A phenylalanine on one of the target's strands met the starting binder at a tyrosine and the neighbouring glutamates. It belonged to a site built mostly of strands, on a DUF4397 domain-containing protein from Bacteroidota, and the binder was a helical miniprotein of 94 residues. All structures and binding effects described here were computed, not measured.

Target sequence: MKSVKASLFIGLMLFFFASCNKPDSGASEPYPKQVNITYRVSSTMTNSLGLITYDNETGGQSSVSNPALPYSKTITKTVDKYDIITLGYFVNPAQTVKLEIVVDNQVVKSQVYTVPNAAMSYTFQ

Starting binder: DDEEDDEEDDEEDEEELFERLEMIVDEISSIFYFLSDGFDDEESAYKIFVSLMRYTAKEAKELAKKNGASAEELQEMADYVEEKFFELRSKIQQ

Structure prediction before any mutation:
Amino acid sequence: MKSVKASLFIGLMLFFFASCNKPDSGASEPYPKQVNITYRVSSTMTNSLGLITYDNETGGQSSVSNPALPYSKTITKTVDKYDIITLGYFVNPAQTVKLEIVVDNQVVKSQVYTVPNAAMSYTFQ
Amino acid sequence: DDEEDDEEDDEEDEEELFERLEMIVDEISSIFYFLSDGFDDEESAYKIFVSLMRYTAKEAKELAKKNGASAEELQEMADYVEEKFFELRSKIQQ
Repeated sequence: MKSVKASLFIGLMLFFFASCNKPDSGASEPYPKQVNITYRVSSTMTNSLGLITYDNETGGQSSVSNPALPYSKTITKTVDKYDIITLGYFVNPAQTVKLEIVVDNQVVKSQVYTVPNAAMSYTFQ
Repeated sequence: DDEEDDEEDDEEDEEELFERLEMIVDEISSIFYFLSDGFDDEESAYKIFVSLMRYTAKEAKELAKKNGASAEELQEMADYVEEKFFELRSKIQQ
């Protein structure tokens, strides 16, 4: 049981590492550093009734009720290594939603969802 | 107490860390499961779901940092938490 879980965890690591092989060739600056974070949410429908949640400048979570889509919010934040930021949504009706986290003009995480709600995180490396 | 002395046993520490993460996720998932039956609207359920997911990811981060985890390992733990919570949410919505 433990061995199977450890193997699954290791396999997940390798799979995600390959998936995260987007544009990171030696562009990291020393921490702590000030970055611009852009949260983007788009959908196949534009009259969404719902919610967007994201990590704000102070480490708390902010919510936006019934946002116009596509939604874009840029914050400036000083981040340390290993800080985690989260972006999520809720829509009704369910629709195809794309979430993106952009750090200093580089998309660091992007995912398309077809469920009524989802959230994703990015950890500063 | 001697956290810095046991880096040679990383494989065992990884297994122990993963088990502790699973326990945290299982505990929080159980709380969400009980709470989800009492929600009258899905937006309120989403807010609680996201708050619990964020809390779990932050706890996993702190635990992993104390055990010397890399940023890649922390991201994978956060992704694991997200995946488990999505699985639970999907089952409840059926």

That phenylalanine was target F90. On the binder's second helix, Y46 lay against it, R54 formed a salt bridge with target D55, and K61 and K65 rested on target Y82. The third helix ran along the target from Y113 to Q125. Each trial altered the running best, initially the starting design, and was compared with it.

Trial 1, E19N+Y46M+R54H, came out far behind in the prediction. The model could no longer place the binder reliably. Y46 had spread over target L51, T53 and G88 to F90, and R54 had paired with target D55, while E19 had no steady contact. Methionine lacks the flat ring and histidine is shorter and mostly uncharged, so either replacement could have removed an anchor.

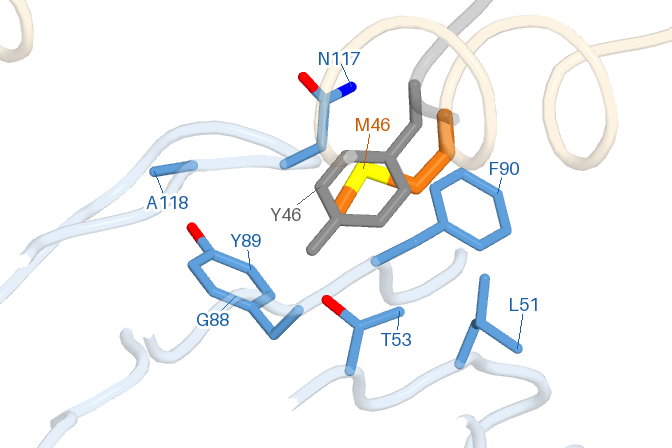
Y46M beside target L51, T53, G88, Y89 and F90, with the old side chain gray, the new one orange and target residues blue. In every panel, a dashed line is a polar contact in that particular model; only those that persist from model to model count as bonds in the text.

In trial 2, S70V scored far below the starting design. Binder S70, in the loop between the second and third helices, had only grazed target Y82, yet the variant had no dependable docking position. So light a contact does not explain the loss, though a branched side chain may have suited the turn poorly.

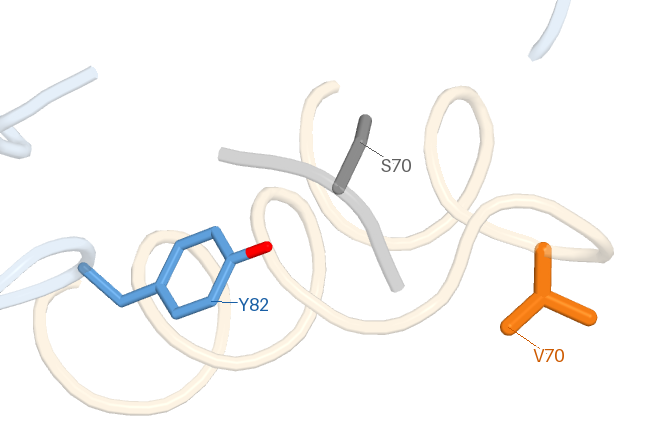
S70V near target Y82, with the variant laid onto the earlier pose.

M53F+A64L+L74V, in trial 3, came out far ahead and became the running best. On the second helix, M53 had reached only target A119, whereas phenylalanine also covered T86, M120 and S121. On the third, V74 kept the contact with target Y82 and added T123. Position 64 stayed clear of the target. The broader ring at 53 plausibly outweighed the salt bridges lost to target D83 and K109, but no change was tested alone.

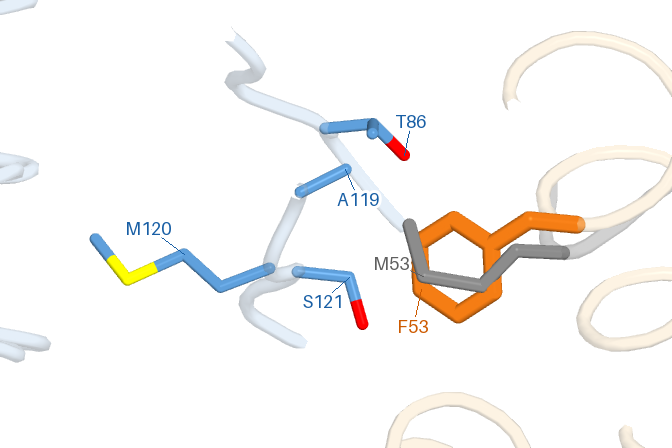
M53F with target T86, A119, M120 and S121.

Trial 4 combined E42V+Q75N+F86I and fell far behind the running best, leaving the binder's placement uncertain. E42 had touched target F90, Q75 had hydrogen-bonded to target T123 and the S121 backbone, and F86 had covered target N117 to A119. Every replacement was shorter, so lost reach is a reasonable guess. Asparagine, for instance, has glutamine's amide but holds it closer to the helix.

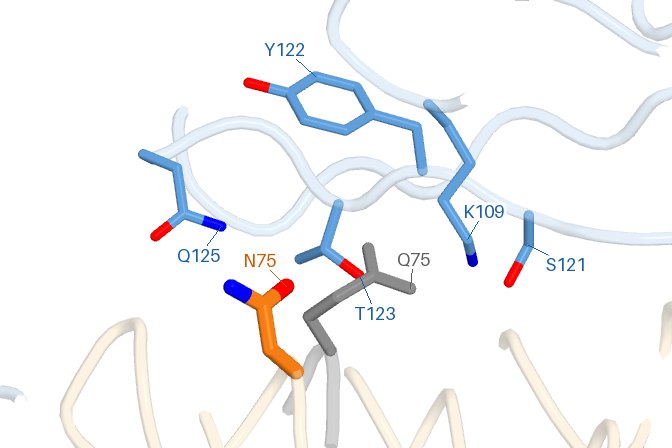
Q75N near target S121, Y122 and T123, with the variant laid onto the earlier pose.

With F53L+A78Y, trial 5 scored far below the running best. Binder L53 merely brushed target A119, giving up the patch that phenylalanine had covered. Y78, on the third helix, reached target I84 and S121 and hydrogen-bonded to T86, but the binder shifted. The new contacts apparently could not repay the loss of the ring at 53, or the tyrosine itself crowded the interface.

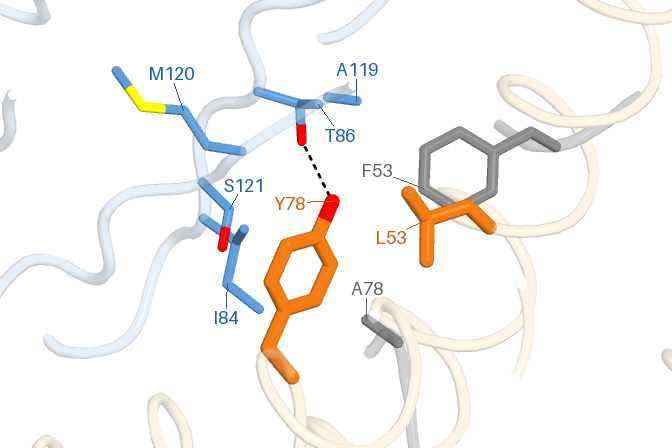
F53L and A78Y with target I84, T86, A119, M120 and S121.

Trial 6, Y46E+A69G+R89A, came out behind. Binder E46 still touched target L51, Y89 and F90 but lost the tyrosine's hydrogen bonds, and it brought a charge to a largely nonpolar patch. The loop's backbone bond from position 69 to target Y82 disappeared, as did the bond from binder R89 to target N117. Any of these losses might have contributed.

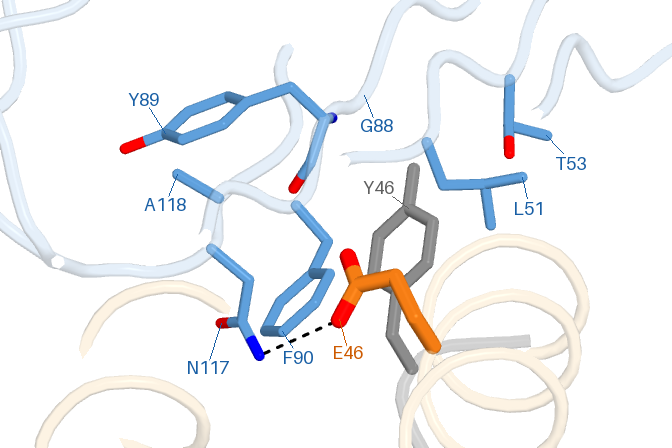
Y46E with target L51, T53, Y89, F90 and N117.

I28A scored above the running best in trial 7 and was carried forward. Neither residue at this first-helix position made steady contact with the target. The binder shifted, and its K58 gained contact with target I84. The smaller side chain may have let the helices settle differently, but the contacts offer no direct explanation.

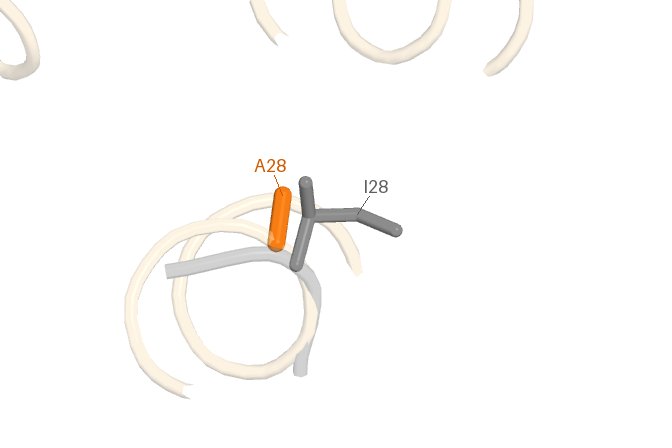
I28A, with the old binder laid onto the new pose and no target residue near enough to draw.

In trial 8, E43Q+E82K landed far behind, and no reliable complex emerged. Binder E43 had lain against target L51 and F90, while binder E82 had hydrogen-bonded to target Y113 and touched A119 and M120. Since E82 had paired with target K109 in the starting design, lysine may have met repulsion there, although the effect of neutralising E43 cannot be separated out.

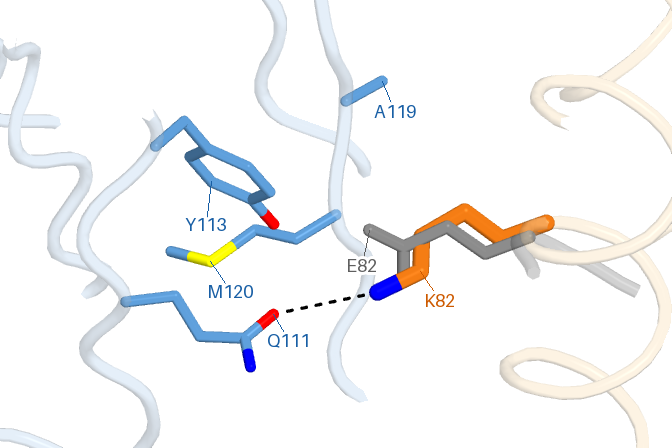
E82K with target Q111, Y113, A119 and M120.

Trial 9 made the single change Y46W, which scored below the running best. Tryptophan kept target G88 to F90 and extended to A118 and A119, but left L51 and T53 and lost the hydrogen bonds. Binder F53 also came away from target M120 and S121. The larger ring seems to have disturbed the fit farther along the helix.

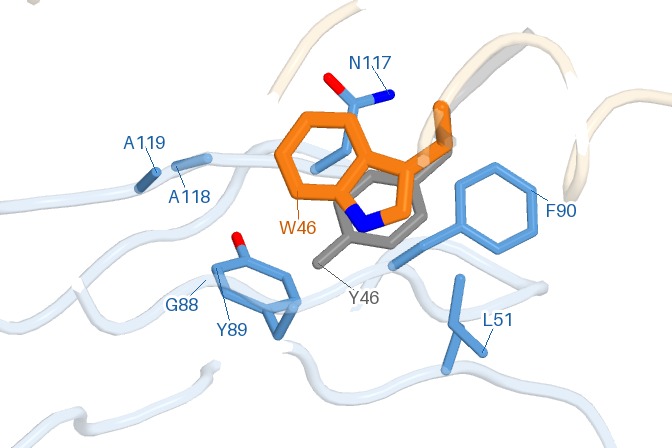
Y46W with target L51, G88, Y89, F90, A118 and A119.

For A57G+E82Y, trial 10, the prediction came out behind. Binder position 57 only skimmed target I84 with either residue, but glycine tends to weaken a helix. Tyrosine at binder position 82 kept target A119 while losing M120 and the bond to Y113. The binder moved, and its K58 lost a salt bridge to target D55, so both local and distant losses may have counted.

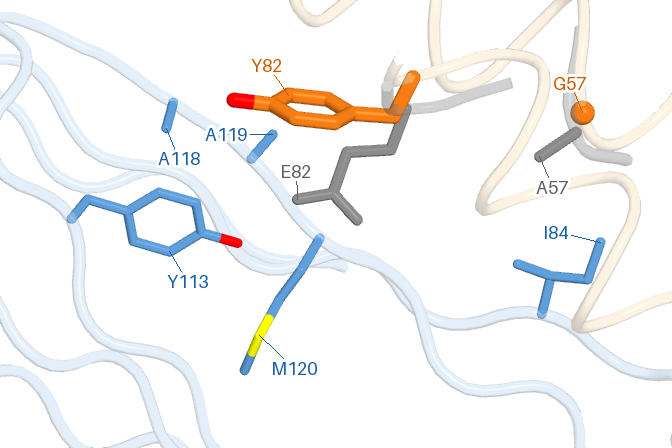
E82Y and A57G with target I84, Y113, A119 and M120.

Y46F+F49Y came out ahead in trial 11 and became the running best. Without the hydroxyl, binder F46 made no hydrogen bonds, yet it still lay across target T53, G88 to F90 and N117, and it reached A118. Binder Y49 hardly touched the target. The pose adjusted, bringing binder K47, V50 and S51 against target Q61. The hydroxyl at 46 thus appeared dispensable, though the gain belonged to the pair of changes.

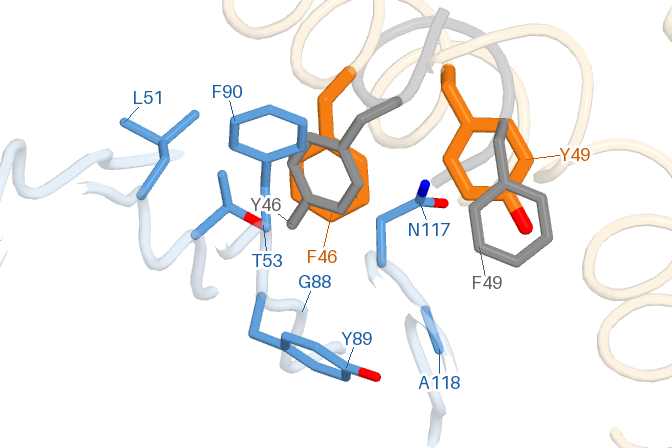
Y46F and F49Y with target T53, G88, Y89, F90, N117 and A118.

Trial 12, K61L+S70L+A71N, scored far below the running best and gave no trustworthy pose. All three binder positions bordered target Y82, with K61 also touching I84 and A71 touching K81 and Q125. Extra bulk at 70 and 71 may have crowded this corner, in keeping with S70V, but the removal of the lysine could also have mattered.

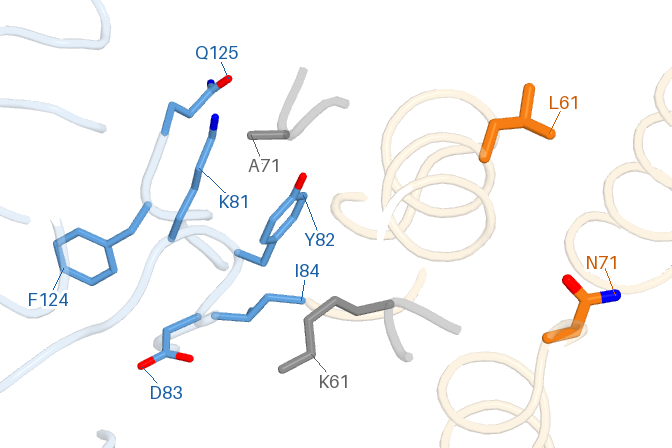
A71N and K61L near target K81, Y82, I84 and Q125, with the variant laid onto the earlier pose.

In trial 13, V50A+Q93D scored about level with the running best and was not kept. Binder A50 touched target T53 and made a backbone bond to Q61, while those from binder K47 and S51 vanished. Near the binder's end, D93 retained target P116 and N117 but let go of F90 and V91. The gains and losses may have roughly cancelled.

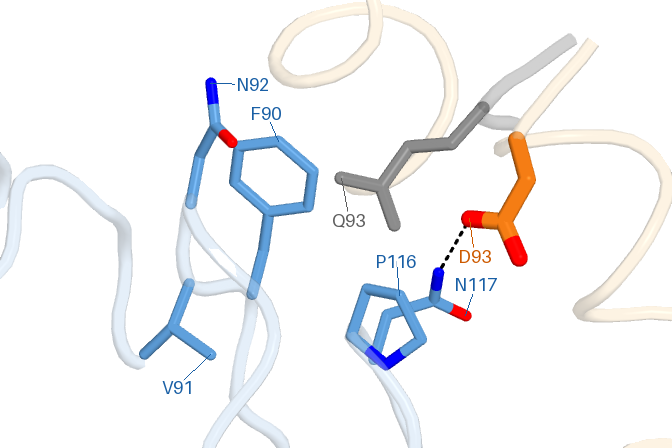
Q93D with target F90, V91, P116 and N117.

S70A, trial 14, made no clear difference to the prediction, so serine stayed. Alanine grazed target Y82 just as serine had, and binder Q75 traded its hydrogen bonding from target T123 to Q125. Set beside the valine result, this suggests that smallness mattered more at position 70 than the hydroxyl did.

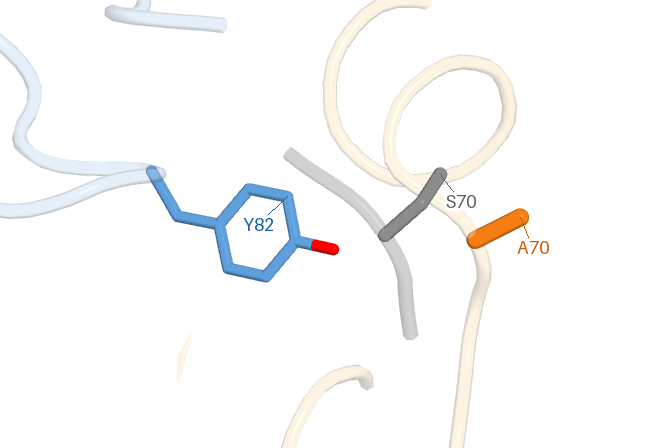
S70A beside target Y82.

Trial 15 brought E43L+F46Q+R89K and came out behind. Binder Q46 restored a hydrogen bond to the backbone of target Y89 but left T53, G88 and A118. L43 kept target F90, and binder K89 held target N117 while losing V115. A polar bond was probably a poor exchange for the ring's broad surface, although the other changes shared in the result.

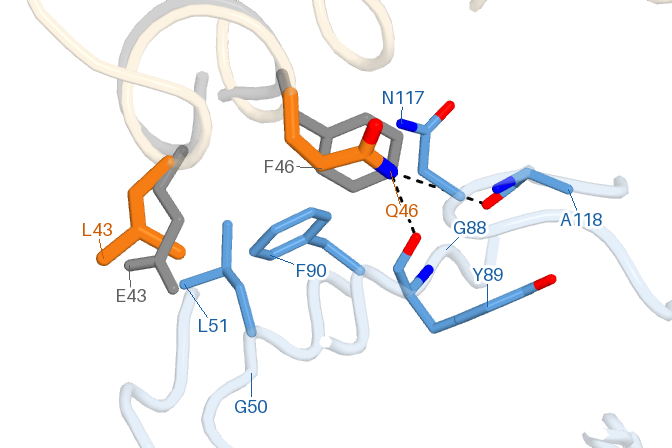
F46Q and E43L with target G50, L51, Y89, F90 and N117.

K61E alone scored below the running best in trial 16. Binder E61 touched target Y82 and I84, as lysine had, so the local contacts do not account for the drop. Charge may, because target D83 lies between those residues and had paired with the lysine in the starting design.

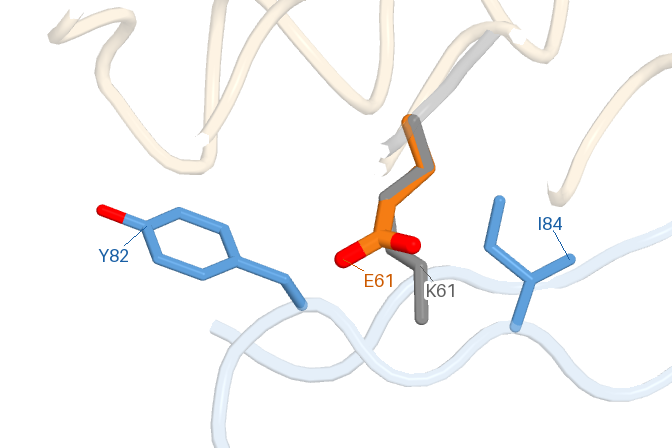
K61E with target Y82 and I84, with the old binder laid onto the new pose.

In trial 17, E42L+F46S+E82D came out behind in the prediction. Binder L42 kept target F90, but S46 retained only F90 and a hydrogen bond to N117. Binder D82 lacked the salt bridge to target K109 and the backbone bond to S121 that glutamate made in the running best. Aspartate has the same charge, so it may simply have been too short.

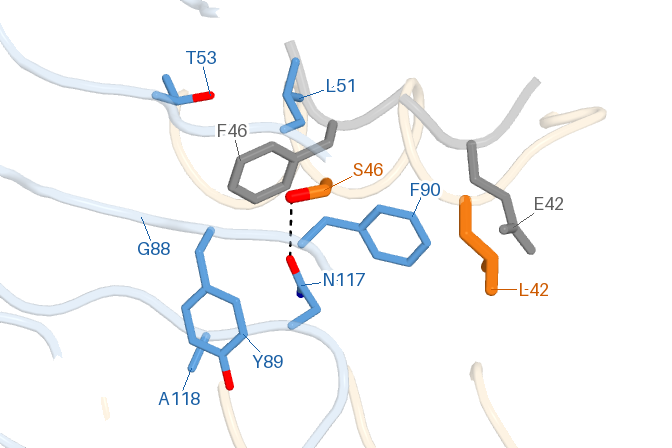
F46S and E42L with target T53, G88, Y89, F90 and N117.

The pair F46K+E82I, in trial 18, scored below the running best. Binder K46 touched only target L51 and F90, a thin substitute for the ring. I82 lay against target A119 and M120, but its nonpolar side chain could not pair with K109. The binder shifted, and its E42 and E43 left target F90, so both ends of the interface seem to have suffered.

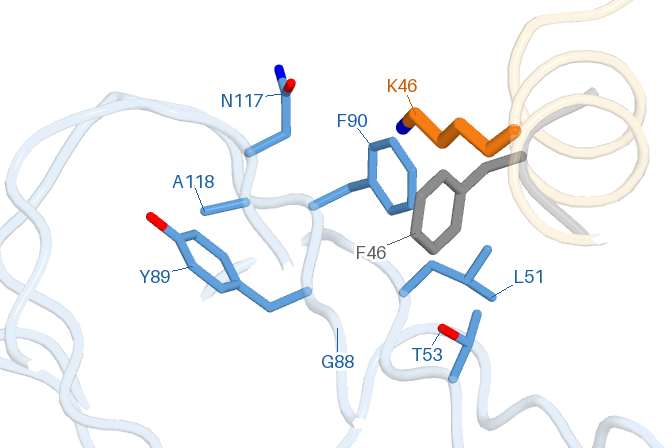
F46K with target L51, T53, G88, Y89 and F90.

Trial 19, V74L+E76D+F86H, came out far behind. Binder F86 had rested on target Y113, V115 and A118, whereas the smaller, more polar histidine made no steady contact. Returning to leucine at 74 gave up target T123, and position 76 stayed off the target. The emptied nonpolar patch is a likely cause, though it was not isolated.

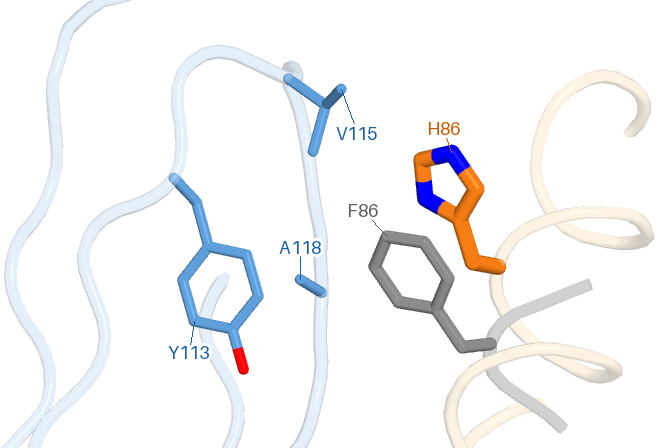
F86H with target Y113, V115 and A118.

The best design overall was the one from trial 11, carrying I28A+Y46F+F49Y+M53F+A64L+L74V. It scored far above the start, and its interface was modelled with confidence.

Final binder: DDEEDDEEDDEEDEEELFERLEMIVDEASSIFYFLSDGFDDEESAFKIYVSLFRYTAKEAKELLKKNGASAEEVQEMADYVEEKFFELRSKIQQ

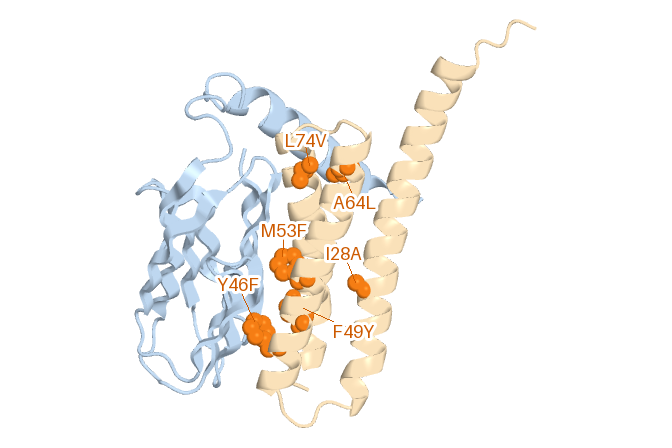
The final complex, with the target pale blue, the binder pale orange and side chains that differ from the start as orange spheres.

The predictions favored a binder that laid aromatic rings across the target's strands: F46 against target G88 to F90, F53 against target T86 and A119 to S121, and F86 against target Y113, V115 and A118. At 46, phenylalanine or tyrosine served best. Tryptophan fell behind on its own, as did every variant with a nonaromatic residue there.

Around the rings, the models favored long polar side chains: binder R54 and K58 facing target D55, E82 near target K109, and Q75 bonding to target T123. Most evidence for these came from combined changes or the modelled contacts, so it is less certain. Beside target Y82, the predictions preferred lysine to glutamate at binder position 61, and a small serine or alanine at 70. They argued against bulk in that loop, reversed charges, and shorter replacements for the side chains that reached the target. Away from the interface, alanine at binder position 28 was favored over isoleucine, for reasons the contacts left open.